Mutating a minibinder against an SRPBCC family protein

The target is an SRPBCC family protein from Ornithobacterium rhinotracheale.

Target sequence: MKFESKKIVINQPQAQIHQTLAQPENYESLMPENTNFFLYDDAKGFDFQLNGMPKVGLKLKEINEPNYILFESPNANFNYEMKIVTEALGDSQTQVFIDFNGKFNPMIEMMVKRPLTNFLEKLMDNLAQKYS

Starting binder sequence: DEEKFKKLSLEELIQVLEFMLEMLLGMDDGPDEDLIQALKKVIRDLKKGKVDERDHRRLRRYYKRYKDRFDPEFRKVFENVLKNLEEKIKKQQ

All structures and binding outcomes described here come from computation, and none has been measured.

The first mutant is E2K, which reverses a charge in helix 1 of the binder, where E2 has no lasting contact with the target. The change is computed to be neutral. K2 also stays clear of the target, which probably explains the indifference, and the mutation is not kept.

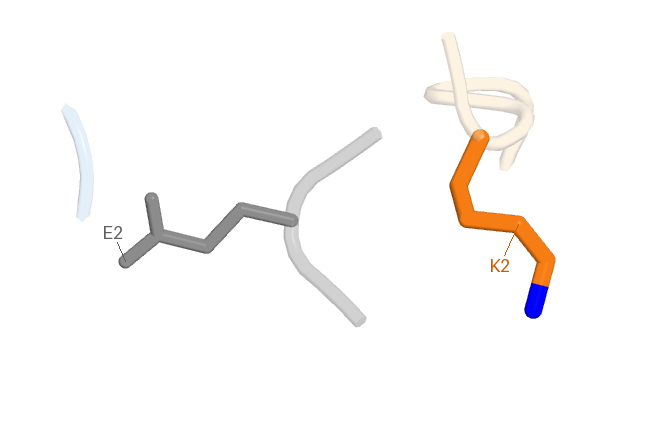
E2K, with the old binder overlaid on the new pose and no target residue near enough to draw; close-ups show old side chains in gray, new ones in orange and target residues in blue. Throughout, dashed lines are the polar contacts of just the one model drawn; the text goes by what most predictions agree on, which may be fewer bonds.

M23L alters a residue in binder helix 2 that rests against the target's P54 and M111. This mutant is computed to be unfavorable and is dropped. L23 keeps both contacts and adds the target's M53, but the backbone hydrogen bond from binder G26 to target G52 disappears. Branched leucine may fit less easily here than flexible methionine, displacing the neighboring backbone.

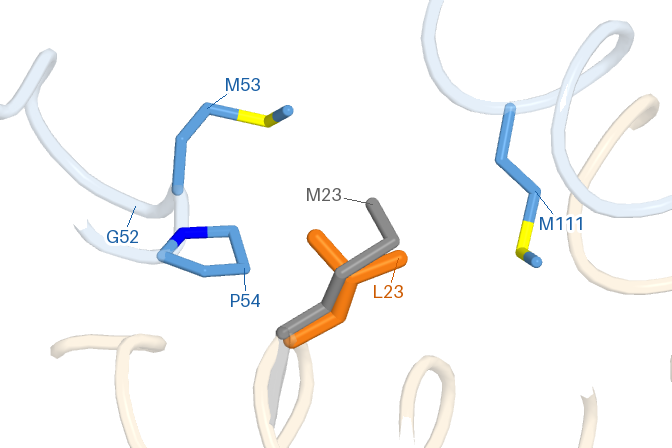
M23L beside target residues G52, M53, P54 and M111.

Further along helix 2, G26S adds a side chain where glycine offers only that backbone bond to the target's G52. The result is computed to be favorable, and this becomes the best design so far. S26 retains the bond, nestles against the target's G52 and M53, and forms another hydrogen bond to the M53 backbone. A small hydroxyl side chain seems well suited to the exposed backbone of this target loop.

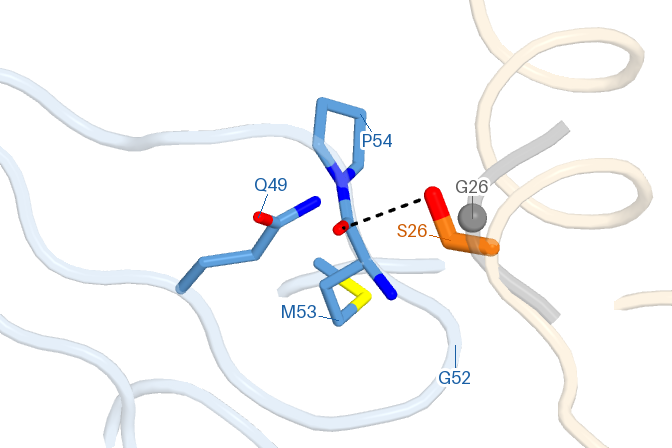
G26S with target residues Q49, G52, M53 and P54.

G30P puts a rigid residue into a binder loop, replacing a glycine that does not engage the target. Computed binding is essentially unchanged. P30 stays off the interface too, and although binder D28 gains a hydrogen bond to target N51, this brings no evident benefit. G30 stays.

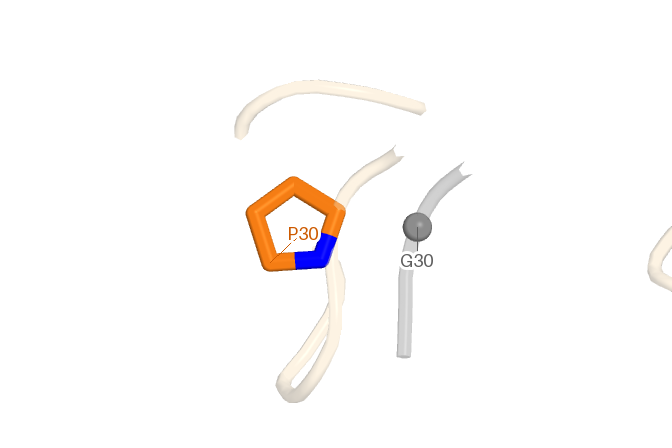
G30P, with no target residue close enough to show.

In binder helix 5, F74M replaces an aromatic ring that lies against the target's M111. The substitution is computed to be unfavorable, so F74 is retained. M74 still reaches M111, and the contacts alone do not explain the loss. The ring may provide a firmer surface or better support for the binder's own core.

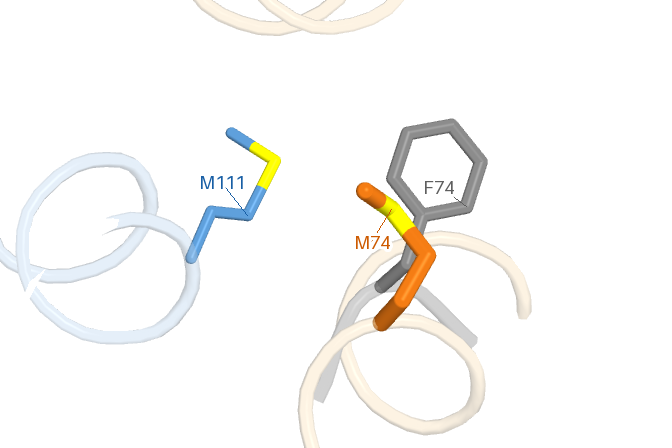
F74M next to the target's M111.

The next mutant combines S26M and E73L. Binder S26 hydrogen bonds to the target's G52 and M53, while E73, in helix 5, touches target M110 and forms a salt bridge with R114. The pair is computed to be unfavorable and is discarded. M26 touches G52 without either hydrogen bond, and L73 keeps M110 but cannot pair with R114. Binder M20 also loses target M111, while binder E12 gains a backbone hydrogen bond with target N105. The lost polar interactions are a plausible cause, though neither mutation can be singled out.

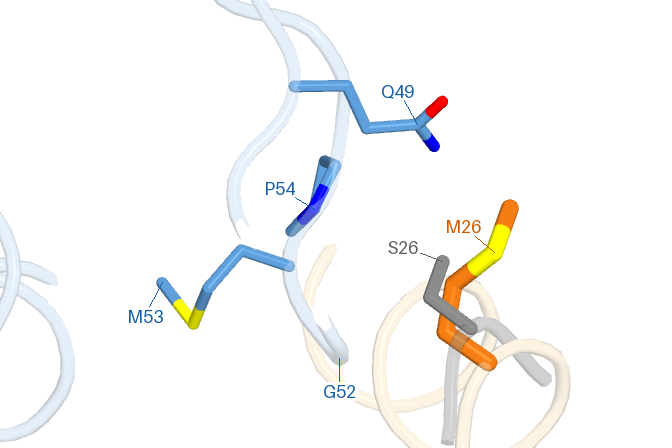
S26M with target residues Q49, G52, M53 and P54.

E22Q removes the charge from a helix 2 residue that leans on the target's P54. The computed effect is negligible, and E22 remains. Q22 makes the same contact, which likely depends more on the side chain's carbons than on its charge.

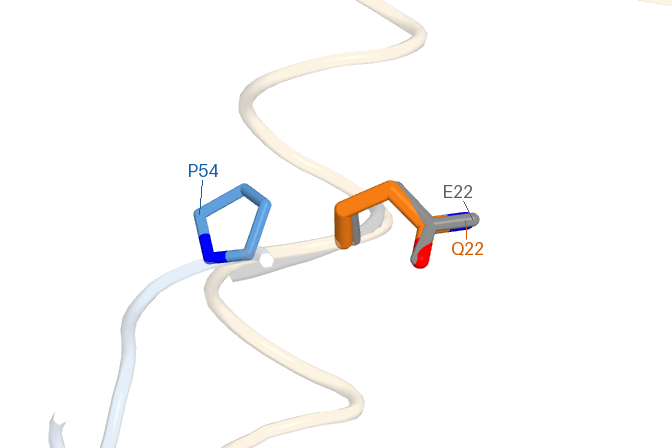
E22Q beside the target's P54.

M23V shortens the binder methionine, which in the best design so far spans the target's M53, P54 and M111. It is computed to be unfavorable and is set aside. V23 only grazes the target's G52 and P54, and no longer reaches M111. Together with M23L, this suggests that a long, unbranched side chain best bridges the target's loop and helix.

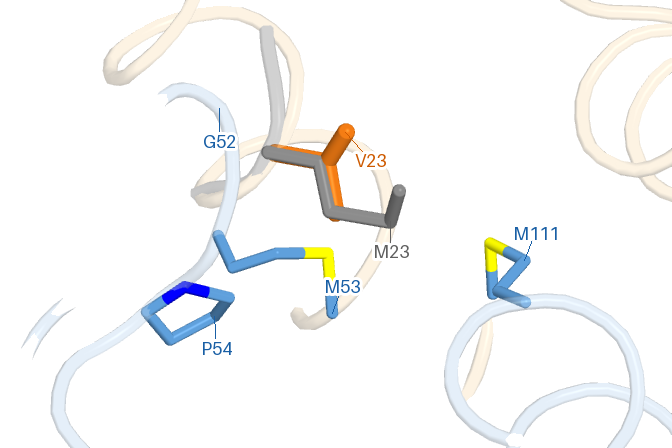
M23V with target residues G52, M53, P54 and M111.

F19E and E73D are made together. F19, in binder helix 2, sits among the target's P54, F78, I108, M111 and V112, and binder E73 contacts target M110 and R114. The combination is computed to be strongly unfavorable and is rejected. E19 keeps only F78 and I108, D73 keeps M110 without the salt bridge, and binder S26 loses its packing against target M53. New hydrogen bonds from binder E22, S26 and D28 to the target loop do not compensate. Burying a carboxylate in a nonpolar patch is probably costly, although this mutant does not separate the two changes.

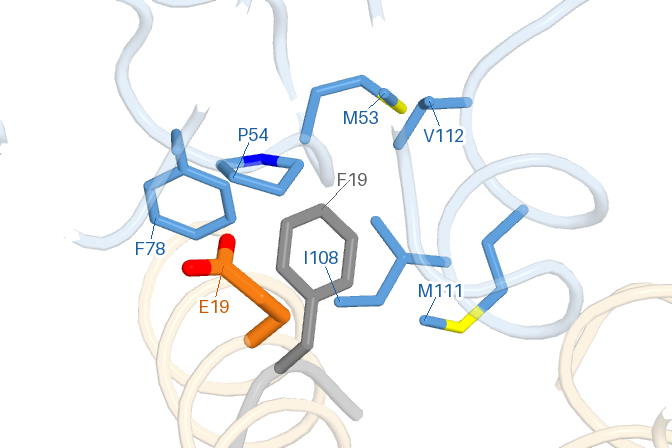
F19E among target residues M53, P54, F78, I108, M111 and V112.

M20F introduces a ring in binder helix 2, where methionine touches the target's M111. This, too, is computed to be strongly unfavorable, and M20 stays. F20 still meets M111, but binder M23 loses it, and binder S26 no longer fits snugly against target G52 and M53. Binder E12 picks up a backbone hydrogen bond with target N105. The bulky ring appears to shift the helix out of its close fit.

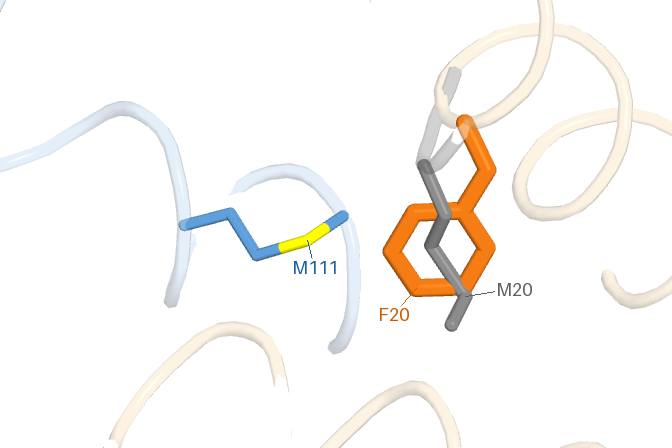
M20F against the target's M111.

E73D is next paired with K76V. Both original residues lie in binder helix 5 and touch the target's M110, and E73 also pairs with R114. The mutant is computed to be neither favorable nor unfavorable, and is not carried forward. D73 and V76 both maintain contact with M110, while the salt bridge is lost. That bridge may contribute little, unless the valine offsets its loss.

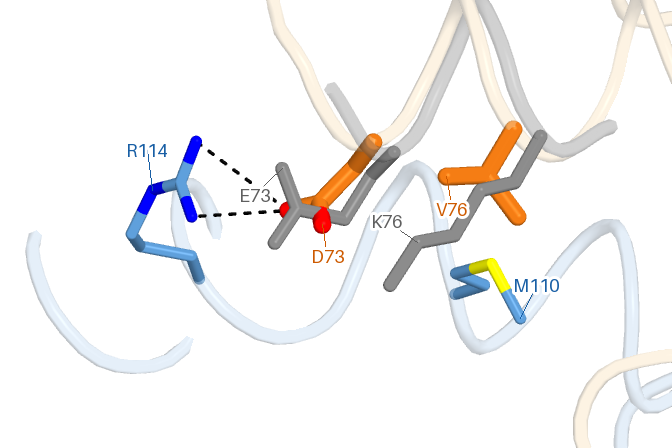
E73D and K76V with target residues M110 and R114.

F19V puts a small nonpolar side chain in place of the binder ring that contacts the target's P54, F78, I108, M111 and V112. The mutation is computed to be favorable, giving a new best design so far. V19 keeps F78, I108 and M111 but gives up the other two. Binder E22 and S26 gain hydrogen bonds to the backbone of target K55 and G52, respectively, and binder M23 reaches G52, though S26 loses its packing against G52 and M53. Less bulk may let helix 2 settle against the loop. Similar hydrogen bonds appeared in the mutant containing F19E, so staying nonpolar probably matters as well.

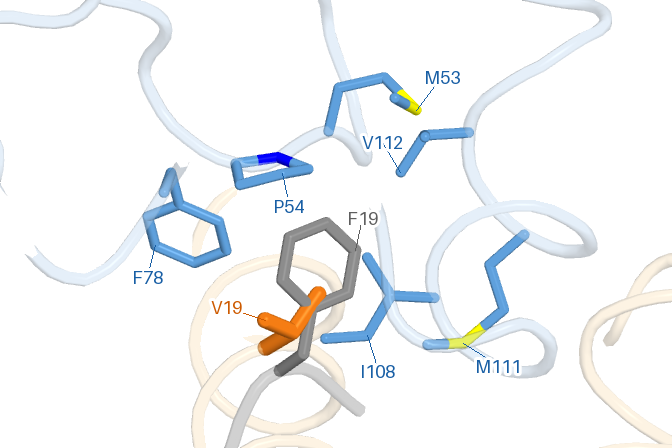
F19V among target residues M53, P54, F78, I108, M111 and V112.

S26G restores the original glycine, removing a binder side chain that now hydrogen bonds to the backbone of target G52 and M53. The reversal is computed to be unfavorable, and serine is kept. G26 makes only the backbone bond to G52, and binder E22 loses its bond to target K55. This supports the idea that the hydroxyl helps anchor the loop.

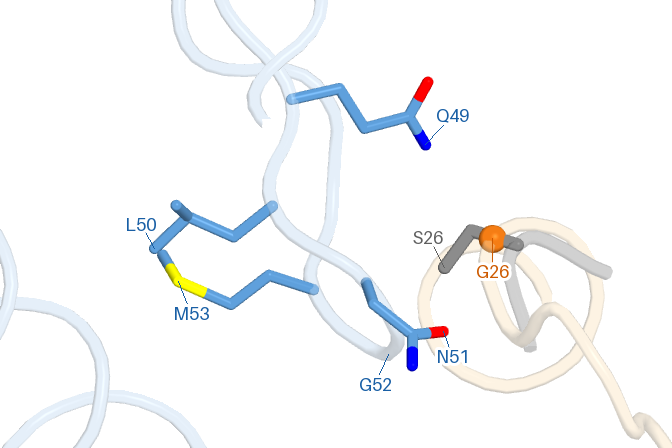
S26G with target residues Q49, L50, N51, G52 and M53.

N80Q and V81L each lengthen a side chain in binder helix 5. N80 touches the target's M107, whereas V81 has no persistent target contact. Together they are computed to be favorable, and both enter the best design so far. Q80 and L81 each contact M107, and binder F5 now meets target P106, M107 and M110. Meanwhile, binder K6 loses target P106 and binder V19 loses target M111. A fuller enclosure of M107 is the likely benefit, but the share of each mutation is unknown.

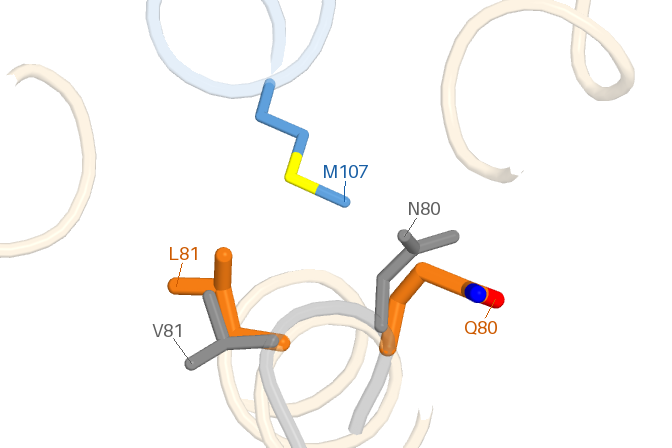
N80Q and V81L around the target's M107.

E73D is now made alone, shortening the binder glutamate that contacts the target's M110 and R114. It is computed to make little difference and is not adopted. D73 preserves both the M110 contact and, this time, the salt bridge. This tolerance points to F19E as the likelier source of the earlier large loss, although the surrounding design has since changed.

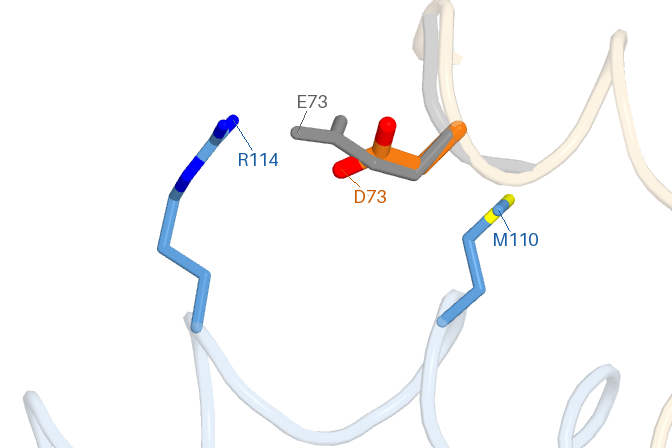
E73D with target residues M110 and R114.

Q15L changes a glutamine in binder helix 2 that hydrogen bonds to the backbone of target N77 and lies against F78 and I108. The mutant is computed to be strongly unfavorable and is abandoned. Its placement on the target is too uncertain for new contacts to be assigned. Leucine cannot make the hydrogen bond, which may be important for positioning the helix.

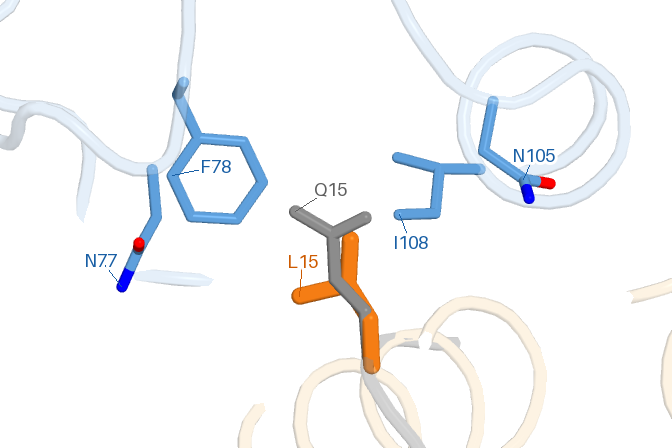
Q15L overlaid on the earlier design's pose, with target residues N77, F78, N105 and I108.

Another mutant joins E22Q with D52P. Binder E22 now both touches target P54 and hydrogen bonds to the K55 backbone, while binder D52 sits in a loop without target contacts. The two are computed to be unfavorable together, and neither is kept. Q22 retains P54 but loses the hydrogen bond, P52 makes no contact, and binder M20 loses target M111. E22Q was neutral before that bond existed, so its loss may matter here, but the proline could equally disturb the binder's fold.

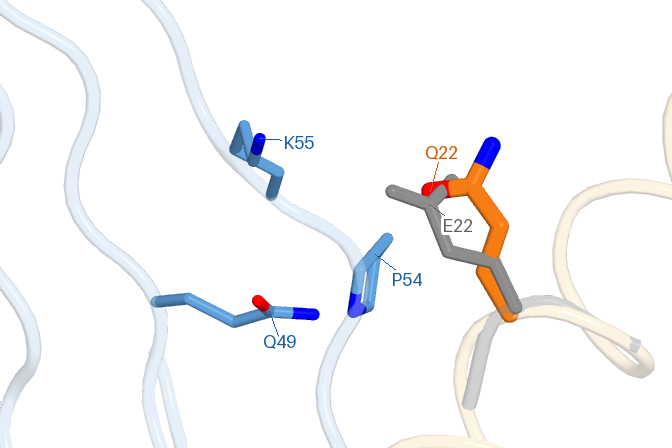
E22Q with target residues Q49, P54 and K55.

K6P is combined with M27Y. K6, in binder helix 1, no longer contacts the target, and M27, in the loop after helix 2, touches target G52. The outcome is computed to be unfavorable, and the best design so far stands. P6 reaches target M107, Y27 touches target N51 as well as G52, and binder V19 regains target M111. However, binder F5 loses P106, M107 and M110 on the target. Proline may distort helix 1 and pull F5 away, though the tyrosine could also contribute.

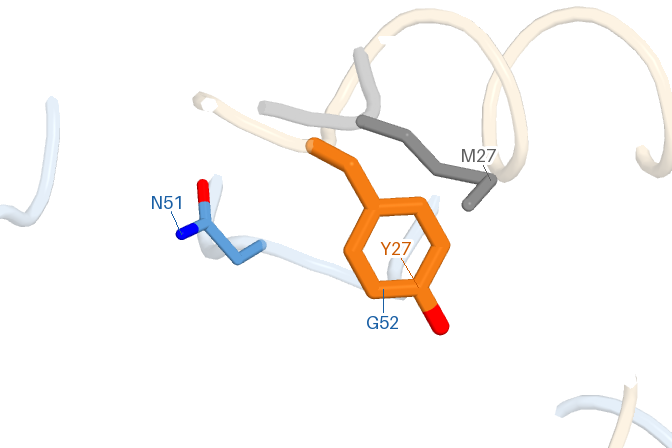
M27Y beside target residues N51 and G52.

The best design overall carries F19V, G26S, N80Q and V81L. It is computed to be much more favorable than the starting binder, and its interface is predicted with confidence.

Final binder sequence: DEEKFKKLSLEELIQVLEVMLEMLLSMDDGPDEDLIQALKKVIRDLKKGKVDERDHRRLRRYYKRYKDRFDPEFRKVFEQLLKNLEEKIKKQQ

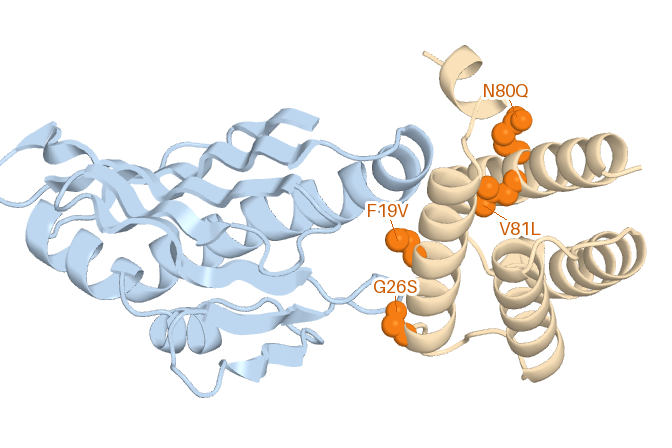
The final complex, with the target in pale blue, the binder in pale orange and the side chains that differ from the start as orange spheres.

On this target, the predictions favor a binder that covers the nonpolar face of the helix bearing P106, M107, I108, M110 and M111. Binder F5, L8, V16, V77, Q80 and L81 surround M107, and M20, M23, F74 and V77 cover M111. The preferred side chains are a small nonpolar one at 19, methionine at 20 and 23, and phenylalanine at 74, with glutamine and leucine favored as a pair at 80 and 81.

The predictions also favor polar side chains that meet exposed target backbone: binder Q15 at N77, S26 at G52 and M53, and possibly E22 at K55. Either acidic residue serves at binder position 73, near the target's R114, and the changes at 2 and 30 offer nothing. They argue against a ring at 20, branched replacements at 23, leucine at 15, loss of the hydroxyl at 26 and, less certainly, a charge at 19 or proline in helix 1.